# Shaping a minibinder against an Acinetobacter protein

The target is a glutathione S-transferase C-terminal domain-containing protein from an unclassified Acinetobacter, possibly just one domain of it.

Target sequence: MGYGHYDTAYEALIRTLTEASPYLCGEQFTAADVYLGAYLLFQSKMGQIKAHPSIEKYLNTLRERAMLKKSPIFF

Starting minibinder, 83 residues: MSKRKRRFREVLRLVRELGKGQKKKKSPESYSKFERQALRYARKNAKKNGFSVKEAEEAMQMIIGMGNEFAIKYAVEEFKDPN

Computed backbone of the complex, before any changes:
Amino acid sequence: MGYGHYDTAYEALIRTLTEASPYLCGEQFTAADVYLGAYLLFQSKMGQIKAHPSIEKYLNTLRERAMLKKSPIFF
Amino acid sequence: MSKRKRRFREVLRLVRELGKGQKKKKSPESYSKFERQALRYARKNAKKNGFSVKEAEEAMQMIIGMGNEFAIKYAVEEFKDPN
């Protein structure tokens, strides 16, 4: 019963993150990173979103930025 | 339209699609002071950068609808100090 069923939003997410360099719109951090970053950082539990190297790479980029800025949200 | 603006709109569309499975938050009339502040920051950022205010509002409303105050706080802090 049942067979593979791709999630169009998930495929778009992975493509979008793979193209990040290092941020979604290029070398400059923008509101795009704020909105998608907030979603991924605070809704991306392992059981909620299928794991993918592109997701982890992007999240690490955001975490490193936050650490360098000493953002209180991570403390 | 510039490449940066095109990618920006694509990301906001993606955020909206990812948020469709979430429980809806109360109407904006029921937003807390903090949630209303977050929405004001989203509008201000969109106006400053020449992006659609409506699309920015929708994206922030999705973040508010997550029900996680840390997501909202993350967004507000980044809009206060984007660099």

The site spans several target helices and neighboring loops. Structures and binding changes here are all computed, never measured. Each mutant carries a few swaps in the binder and is compared with the incumbent, the best design so far.

## The charged edge and helix 4

What does Ala42→Lys/Glu78→Lys do? Ala42 grazes target Tyr35, while Glu78 rests on target Phe29 and Val34 and forms salt bridges with Arg65 and Lys69. The mutant is predicted to be strongly deleterious. No reliable binding pose emerges, plausibly because Lys78 brings positive charge to two positive target residues.

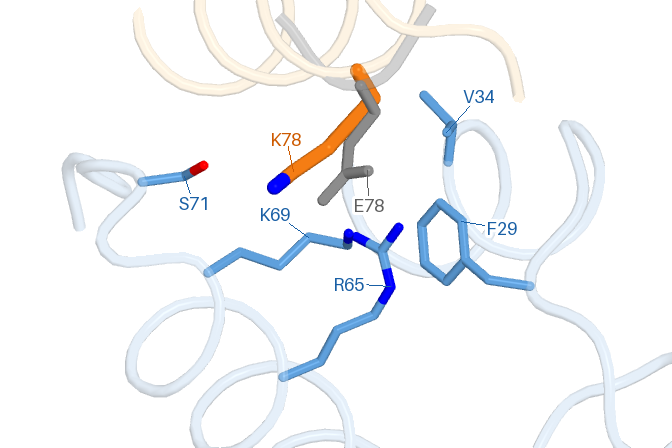
Glu78→Lys near target Phe29, Val34, Arg65 and Lys69, with the old side chain gray, the new one orange and target residues blue. Throughout, dashed lines are the polar contacts of just the one model drawn; the text counts only contacts that most of the models share.

How does Leu14→Ala/Tyr74→Lys fare? Leu14 lies against target Ala12, Leu13 and Thr16, and Tyr74 against target Ala38 and Leu41. This pair comes out far behind in the prediction. Both new side chains only skim the target, so two hydrophobic patches probably lose their cover.

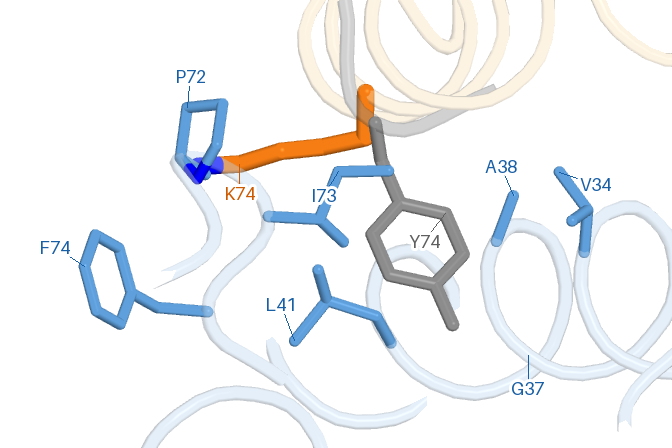
Tyr74→Lys near target Ala38, Leu41, Ile73 and Phe74.

What about Asn49→Glu/Asp81→Asn? Asn49 has no lasting target contact; Asp81 leans on target Lys69 and hydrogen-bonds to it through the backbone. The swaps are predicted to be beneficial, making this mutant the incumbent. Asn81 keeps only the hydrogen bond and Glu49 stays free of the target, so the contacts do not explain the gain.

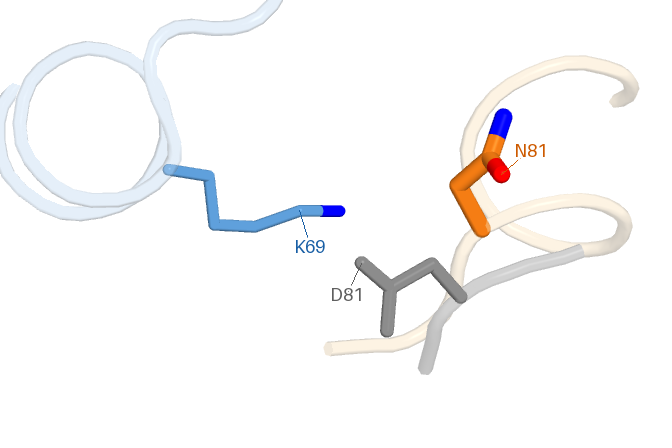
Asp81→Asn beside target Lys69.

## Around target Tyr35, Tyr39 and Phe42

What follows from Ala56→Glu/Ala59→Phe? Ala56 brushes target Tyr35, and Ala59 sits against it. The mutant is predicted to weaken binding. Glu56 hydrogen-bonds to that tyrosine and Phe59 touches it, but binder Ile63 loses target Tyr39. The added bulk may displace neighboring contacts.

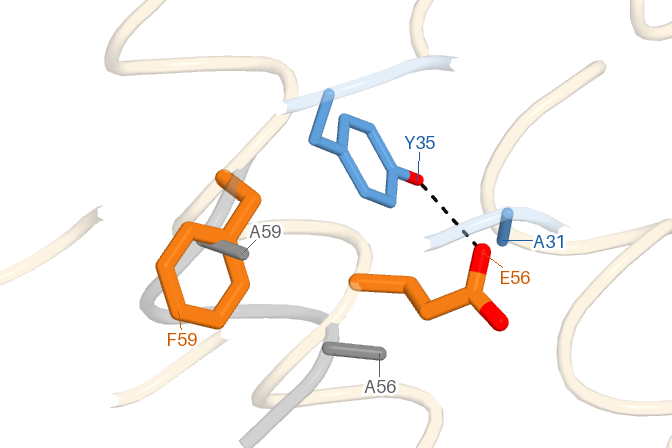
Ala56→Glu/Ala59→Phe near target Ala31 and Tyr35.

How does Gly19→Met/Phe70→Gly compare? Gly19 makes no regular contact, whereas Phe70 meets target Phe42. The mutant comes out ahead in the prediction and becomes the incumbent. Met19 reaches target Tyr39, and binder Phe8 and Phe51 gain target Tyr35 and Ala31, respectively. This new hydrophobic packing may outweigh Gly70's near loss of contact.

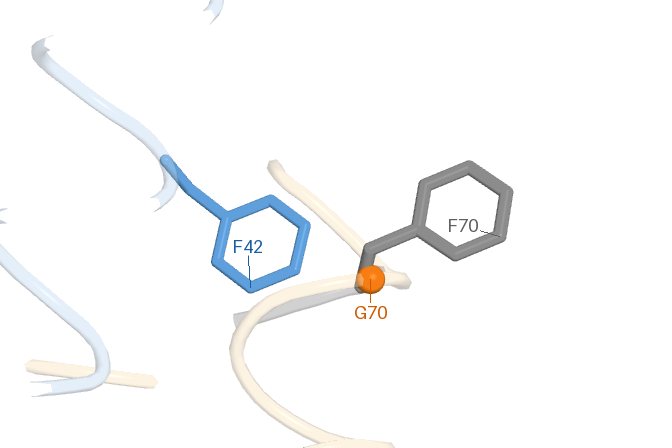
Phe70→Gly beside target Phe42.

What happens with Arg4→Lys/Ala75→Leu/Val76→Lys? Arg4 skims target Cys25 and Thr30, Ala75 skims target Val34, and Val76 has no steady partner. Binding is predicted to weaken sharply. Neither lysine gains contacts. Leu75 presses on target Val34, Tyr35 and Ala38, while binder Ile63 loses the latter two, suggesting competition for space.

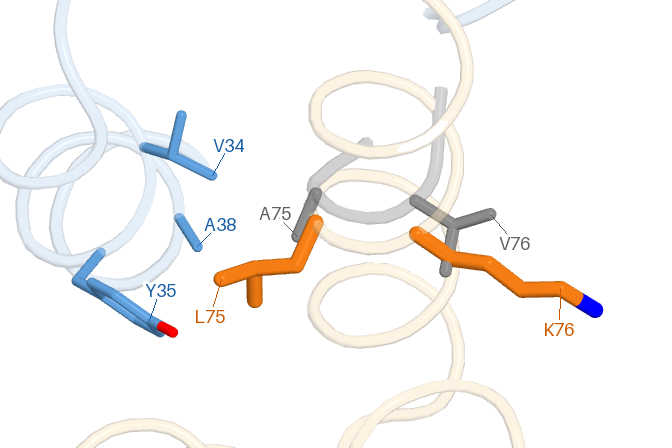
Ala75→Leu/Val76→Lys near target Val34, Tyr35 and Ala38.

## Helix 1 and the faces of helices 3 and 4

Where does Leu14→Phe/Ala71→Glu land? Leu14 covers target Ala12, Leu13 and Thr16; Ala71 touches target Phe42. The prediction puts it behind the incumbent. Glu71 retains its partner, but in a shifted pose Phe14 reaches target Tyr6, Tyr10 and Leu40, among others. Binder Arg7 loses its bonds to target Thr16 and Glu19, so the ring may unsettle helix 1.

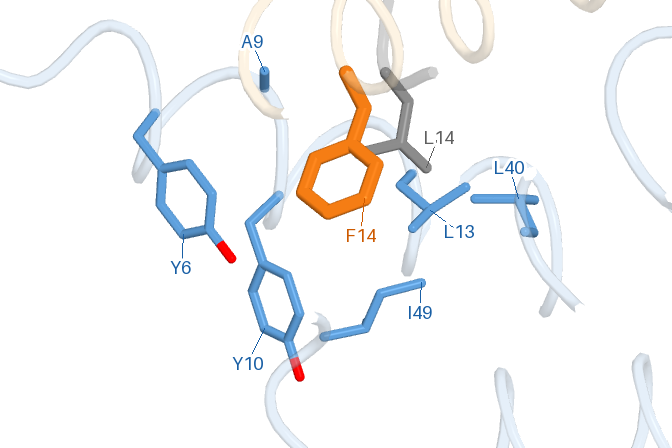
Leu14→Phe near target Tyr6, Tyr10, Leu13 and Leu40, with the old binder laid onto the new pose.

What does Ala56→Val/Met60→Leu bring? Both original residues face target Tyr35, Ala56 lightly and Met60 fully. The pair is predicted to be highly deleterious. Val56 makes a backbone hydrogen bond to the tyrosine, but Leu60 hardly reaches it. Branched side chains may fit here less well than small alanine and flexible methionine.

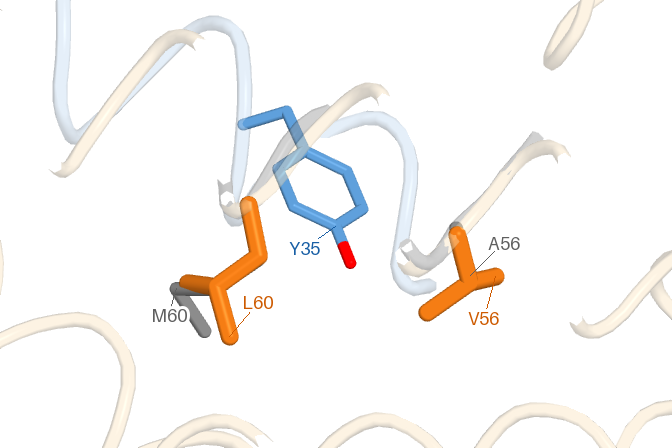
Met60→Leu/Ala56→Val beside target Tyr35.

And Leu14→Phe/Ala71→Ser? Again Leu14 starts on target Ala12, Leu13 and Thr16, and Ala71 on target Phe42. This combination is predicted to weaken binding. Phe14 keeps leucine's partners, and Ser71 hydrogen-bonds to the backbone of target Ala38. Yet binder Arg7 loses its bond to target Thr16, as with the other Phe14 mutant, hinting that the ring disturbs it.

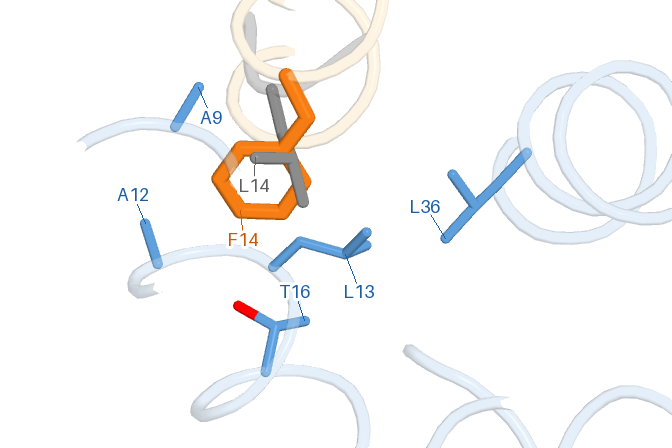
Leu14→Phe near target Ala12, Leu13 and Thr16.

What comes of Phe51→Leu/Tyr74→Ile? Loop residue Phe51 rests on target Thr30 and Ala31, and Tyr74 on target Ala38, Leu41 and Phe42. The mutant falls far behind in the prediction. Leu51 loses steady contact, and Ile74 moves to target Phe29 and Phe75 in an altered pose. The smaller side chains probably cannot fill the rings' places.

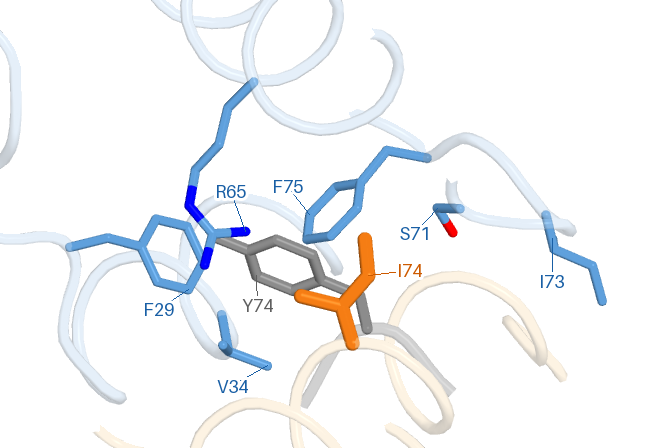
Tyr74→Ile near target Phe29 and Phe75, with the old binder laid onto the new pose.

How does Val15→Ala/Leu18→Tyr/Ala75→Ser do? Val15 touches target Leu36, Leu18 spans target Tyr6, Ala9, Leu13 and Tyr39, and Ala75 grazes target Val34. Together the swaps are predicted to be deleterious. Ala15 and Ser75 make only glancing contact, while Tyr18 trades target Tyr6 for Tyr10. Thinner packing at position 15 may contribute.

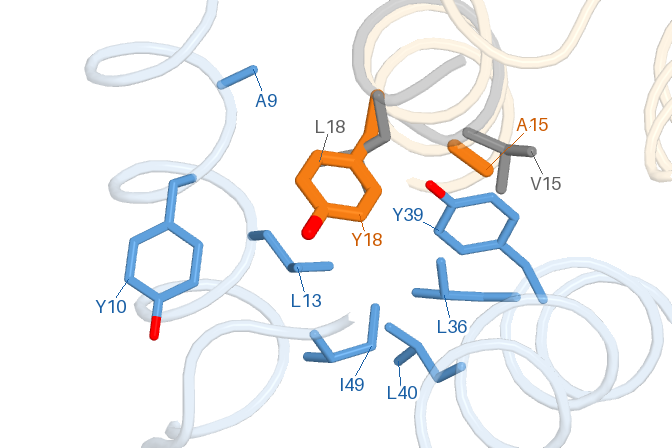
Leu18→Tyr/Val15→Ala near target Ala9, Tyr10, Leu13, Leu36 and Tyr39.

What is the effect of Arg4→Ala/Val15→Leu/Gln22→Lys? Val15 contacts target Leu36; Arg4 merely brushes target Cys25 and Thr30, and Gln22 target Tyr39 and Gln43. The mutant is predicted to strengthen binding and takes over as incumbent. Ala4 and Lys22 remain peripheral, but Leu15 engages target Tyr35 and Tyr39, and binder Glu10 hydrogen-bonds to target Thr16. Leucine's longer reach is a plausible cause, though it is not tested alone.

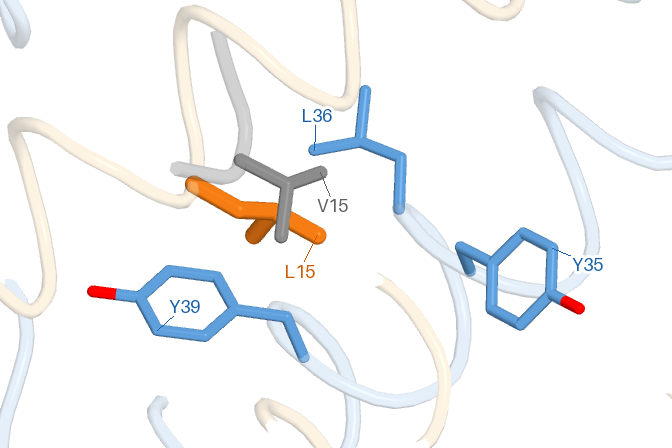
Val15→Leu near target Tyr35, Leu36 and Tyr39.

## The central aromatic patch and its rim

What does Leu15→Trp/Met66→His/Ala75→Val change? Leu15 meets target Tyr35 and Tyr39, Met66 meets target Tyr39 and Gln43, and Ala75 skims target Val34 and Ala38. A large loss of binding is predicted. Trp15 keeps both tyrosines, His66 gives up target Tyr39 while hydrogen-bonding to Gln43, and Val75 presses on target Val34 and Tyr35. Crowding around the tyrosines is one possible explanation.

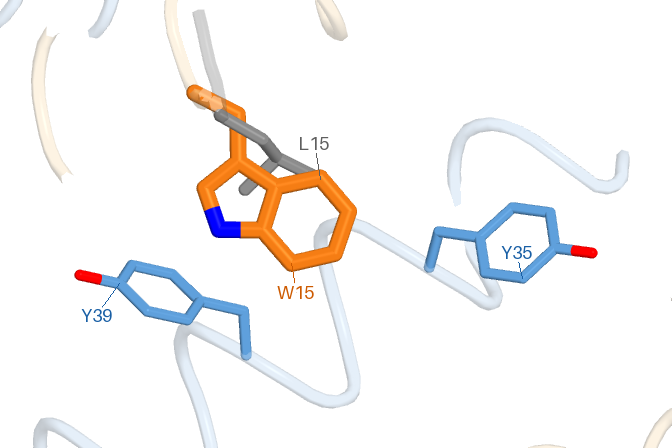
Leu15→Trp beside target Tyr35 and Tyr39.

How about Leu15→Val/Tyr74→Ile? Leu15 bridges target Tyr35 and Tyr39, and Tyr74 now contacts target Gly37, Ala38, Leu41, Phe42, Ile73 and Phe75. The prediction places this mutant far behind. Val15 retreats to target Leu36, and Ile74 holds only target Ile73, so both probably leave hydrophobic surface uncovered.

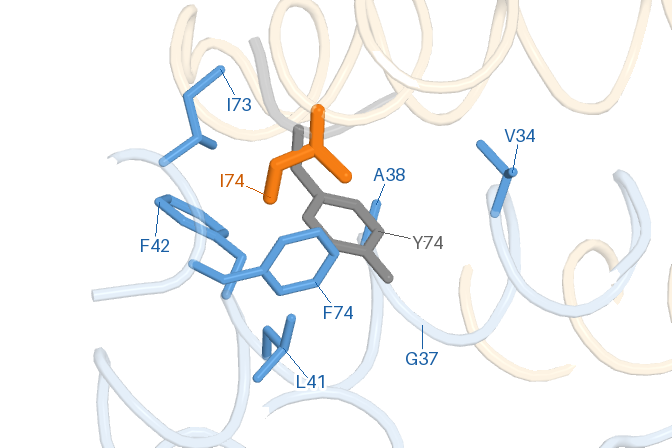
Tyr74→Ile near target Ala38, Leu41, Phe42 and Ile73.

What results from Gly70→Lys/Tyr74→Ala? Gly70 grazes target Phe42 and Ile73, beside the broad patch under Tyr74. The swaps are predicted to weaken binding greatly. Lys70 reaches target Phe42, but Ala74 makes only faint contact. Every replacement of Tyr74 shrinks its footprint, suggesting that the patch needs a large ring.

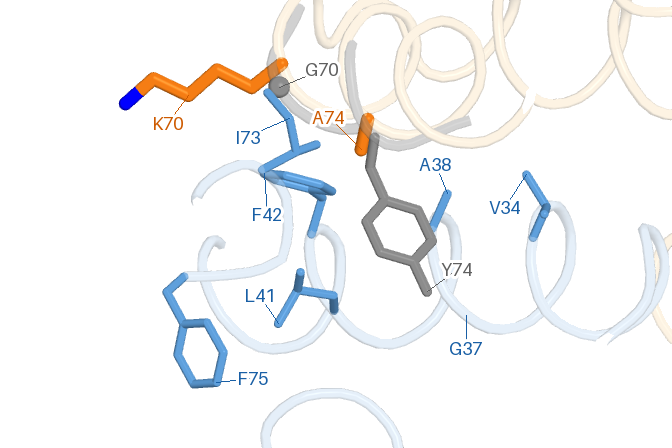
Tyr74→Ala/Gly70→Lys near target Ala38, Leu41, Phe42 and Ile73.

How does Met19→Phe/Glu78→Met/Phe79→Thr turn out? Met19 touches target Tyr39, Glu78 pairs with target Arg65 and Lys69, and Phe79 covers target Ala31, Val34 and Tyr35. The mutant comes out behind in the prediction. Phe19 keeps its partner, and Met78 still rests on target Phe29 and Val34. The vanished salt bridges and Thr79's slight contact are likely costs.

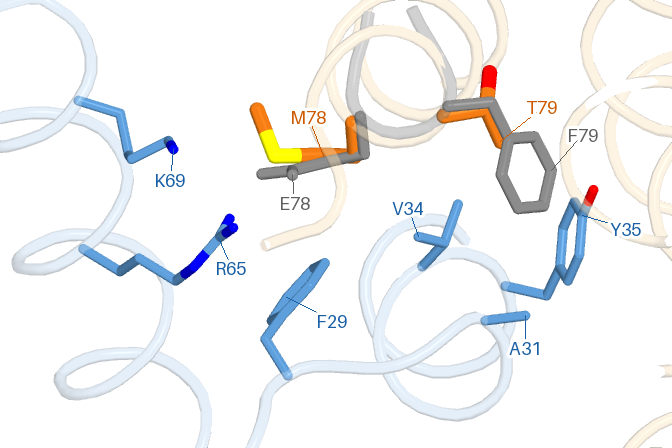
Glu78→Met/Phe79→Thr near target Phe29, Val34, Tyr35, Arg65 and Lys69.

What about Asn68→Leu/Glu78→Tyr? Asn68 leans on target Phe42, and Glu78 holds its two salt bridges. This mutant is predicted to be deleterious. Leu68 adds target Ala38, and Tyr78 hydrogen-bonds to the backbone of target Phe29. As with Met78, neutral contacts apparently fail to replace the charge pairing.

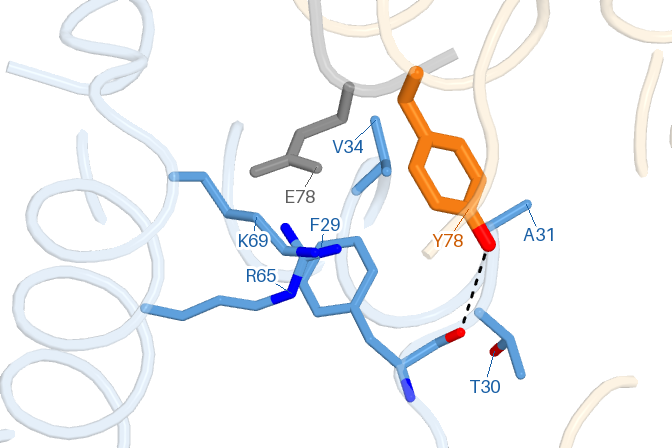
Glu78→Tyr near target Phe29, Thr30, Val34, Arg65 and Lys69.

What does Leu18→Thr/Ala59→Gly do? Leu18 spans target Tyr6, Ala9 and Tyr39, while Ala59 sits against target Tyr35. Weaker binding is predicted. Thr18 retains only target Tyr39, and Gly59 scarcely meets its tyrosine. Both probably leave gaps, and glycine may also loosen helix 3.

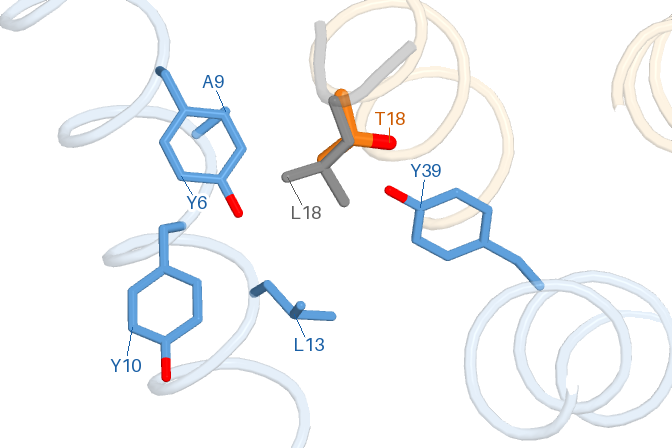
Leu18→Thr near target Tyr6, Ala9 and Tyr39.

How does Leu15→Ile/Lys23→Pro/Lys73→Ile compare? Leu15 contacts target Tyr35 and Tyr39, Lys23 has no steady partner, and binder Lys73 brushes target Ile73. The mutant is predicted to be about neutral, so the incumbent stays. Ile15 keeps both tyrosines and adds target Leu36, while the other two new residues make no lasting contact. Isoleucine seems able to stand in for leucine.

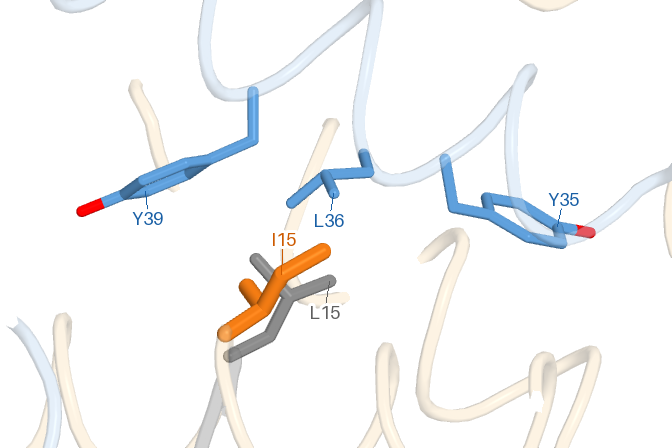
Leu15→Ile near target Tyr35, Leu36 and Tyr39.

## The whole interface

The best design carries Arg4→Ala/Val15→Leu/Gly19→Met/Gln22→Lys/Asn49→Glu/Phe70→Gly/Asp81→Asn. It comes out far ahead of the start in the prediction, with a confidently modelled interface.

Final sequence: MSKAKRRFREVLRLLRELMKGKKKKKSPESYSKFERQALRYARKNAKKEGFSVKEAEEAMQMIIGMGNEGAIKYAVEEFKNPN

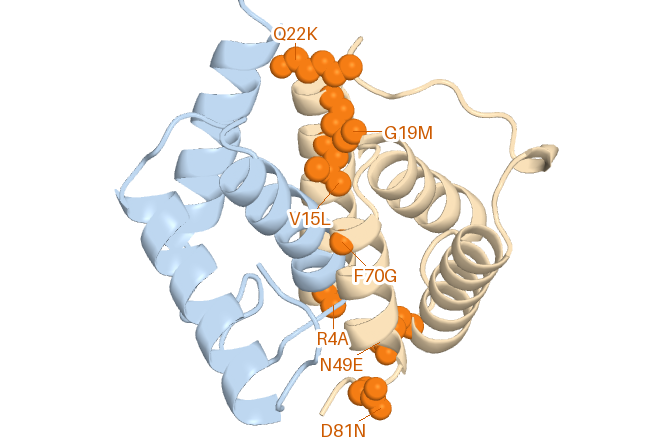
The final complex, with the target pale blue, the binder pale orange and side chains that differ from the start as orange spheres.

Because swaps come in groups, preferences at single positions are inferences. The predictions favor medium-sized hydrophobic side chains along binder helix 1: Leu14 against target Leu13, leucine or isoleucine at 15 across target Tyr35 and Tyr39, and Leu18 and Met19 on target Tyr39. Binder Ala59, Met60 and Phe79 complete the cover of target Tyr35. On helix 4, they favor the large ring of Tyr74 over target Ala38, Leu41 and Phe42, and the negative charge of Glu78 facing target Arg65 and Lys69.

They disfavor shrinking binder Tyr74, neutralizing or reversing the charge at 78, putting aromatic rings at 14, 15 or 18, and enlarging the alanines at 56, 59, 71 and 75. An extra hydrogen bond does not appear to compensate for disturbing this close packing.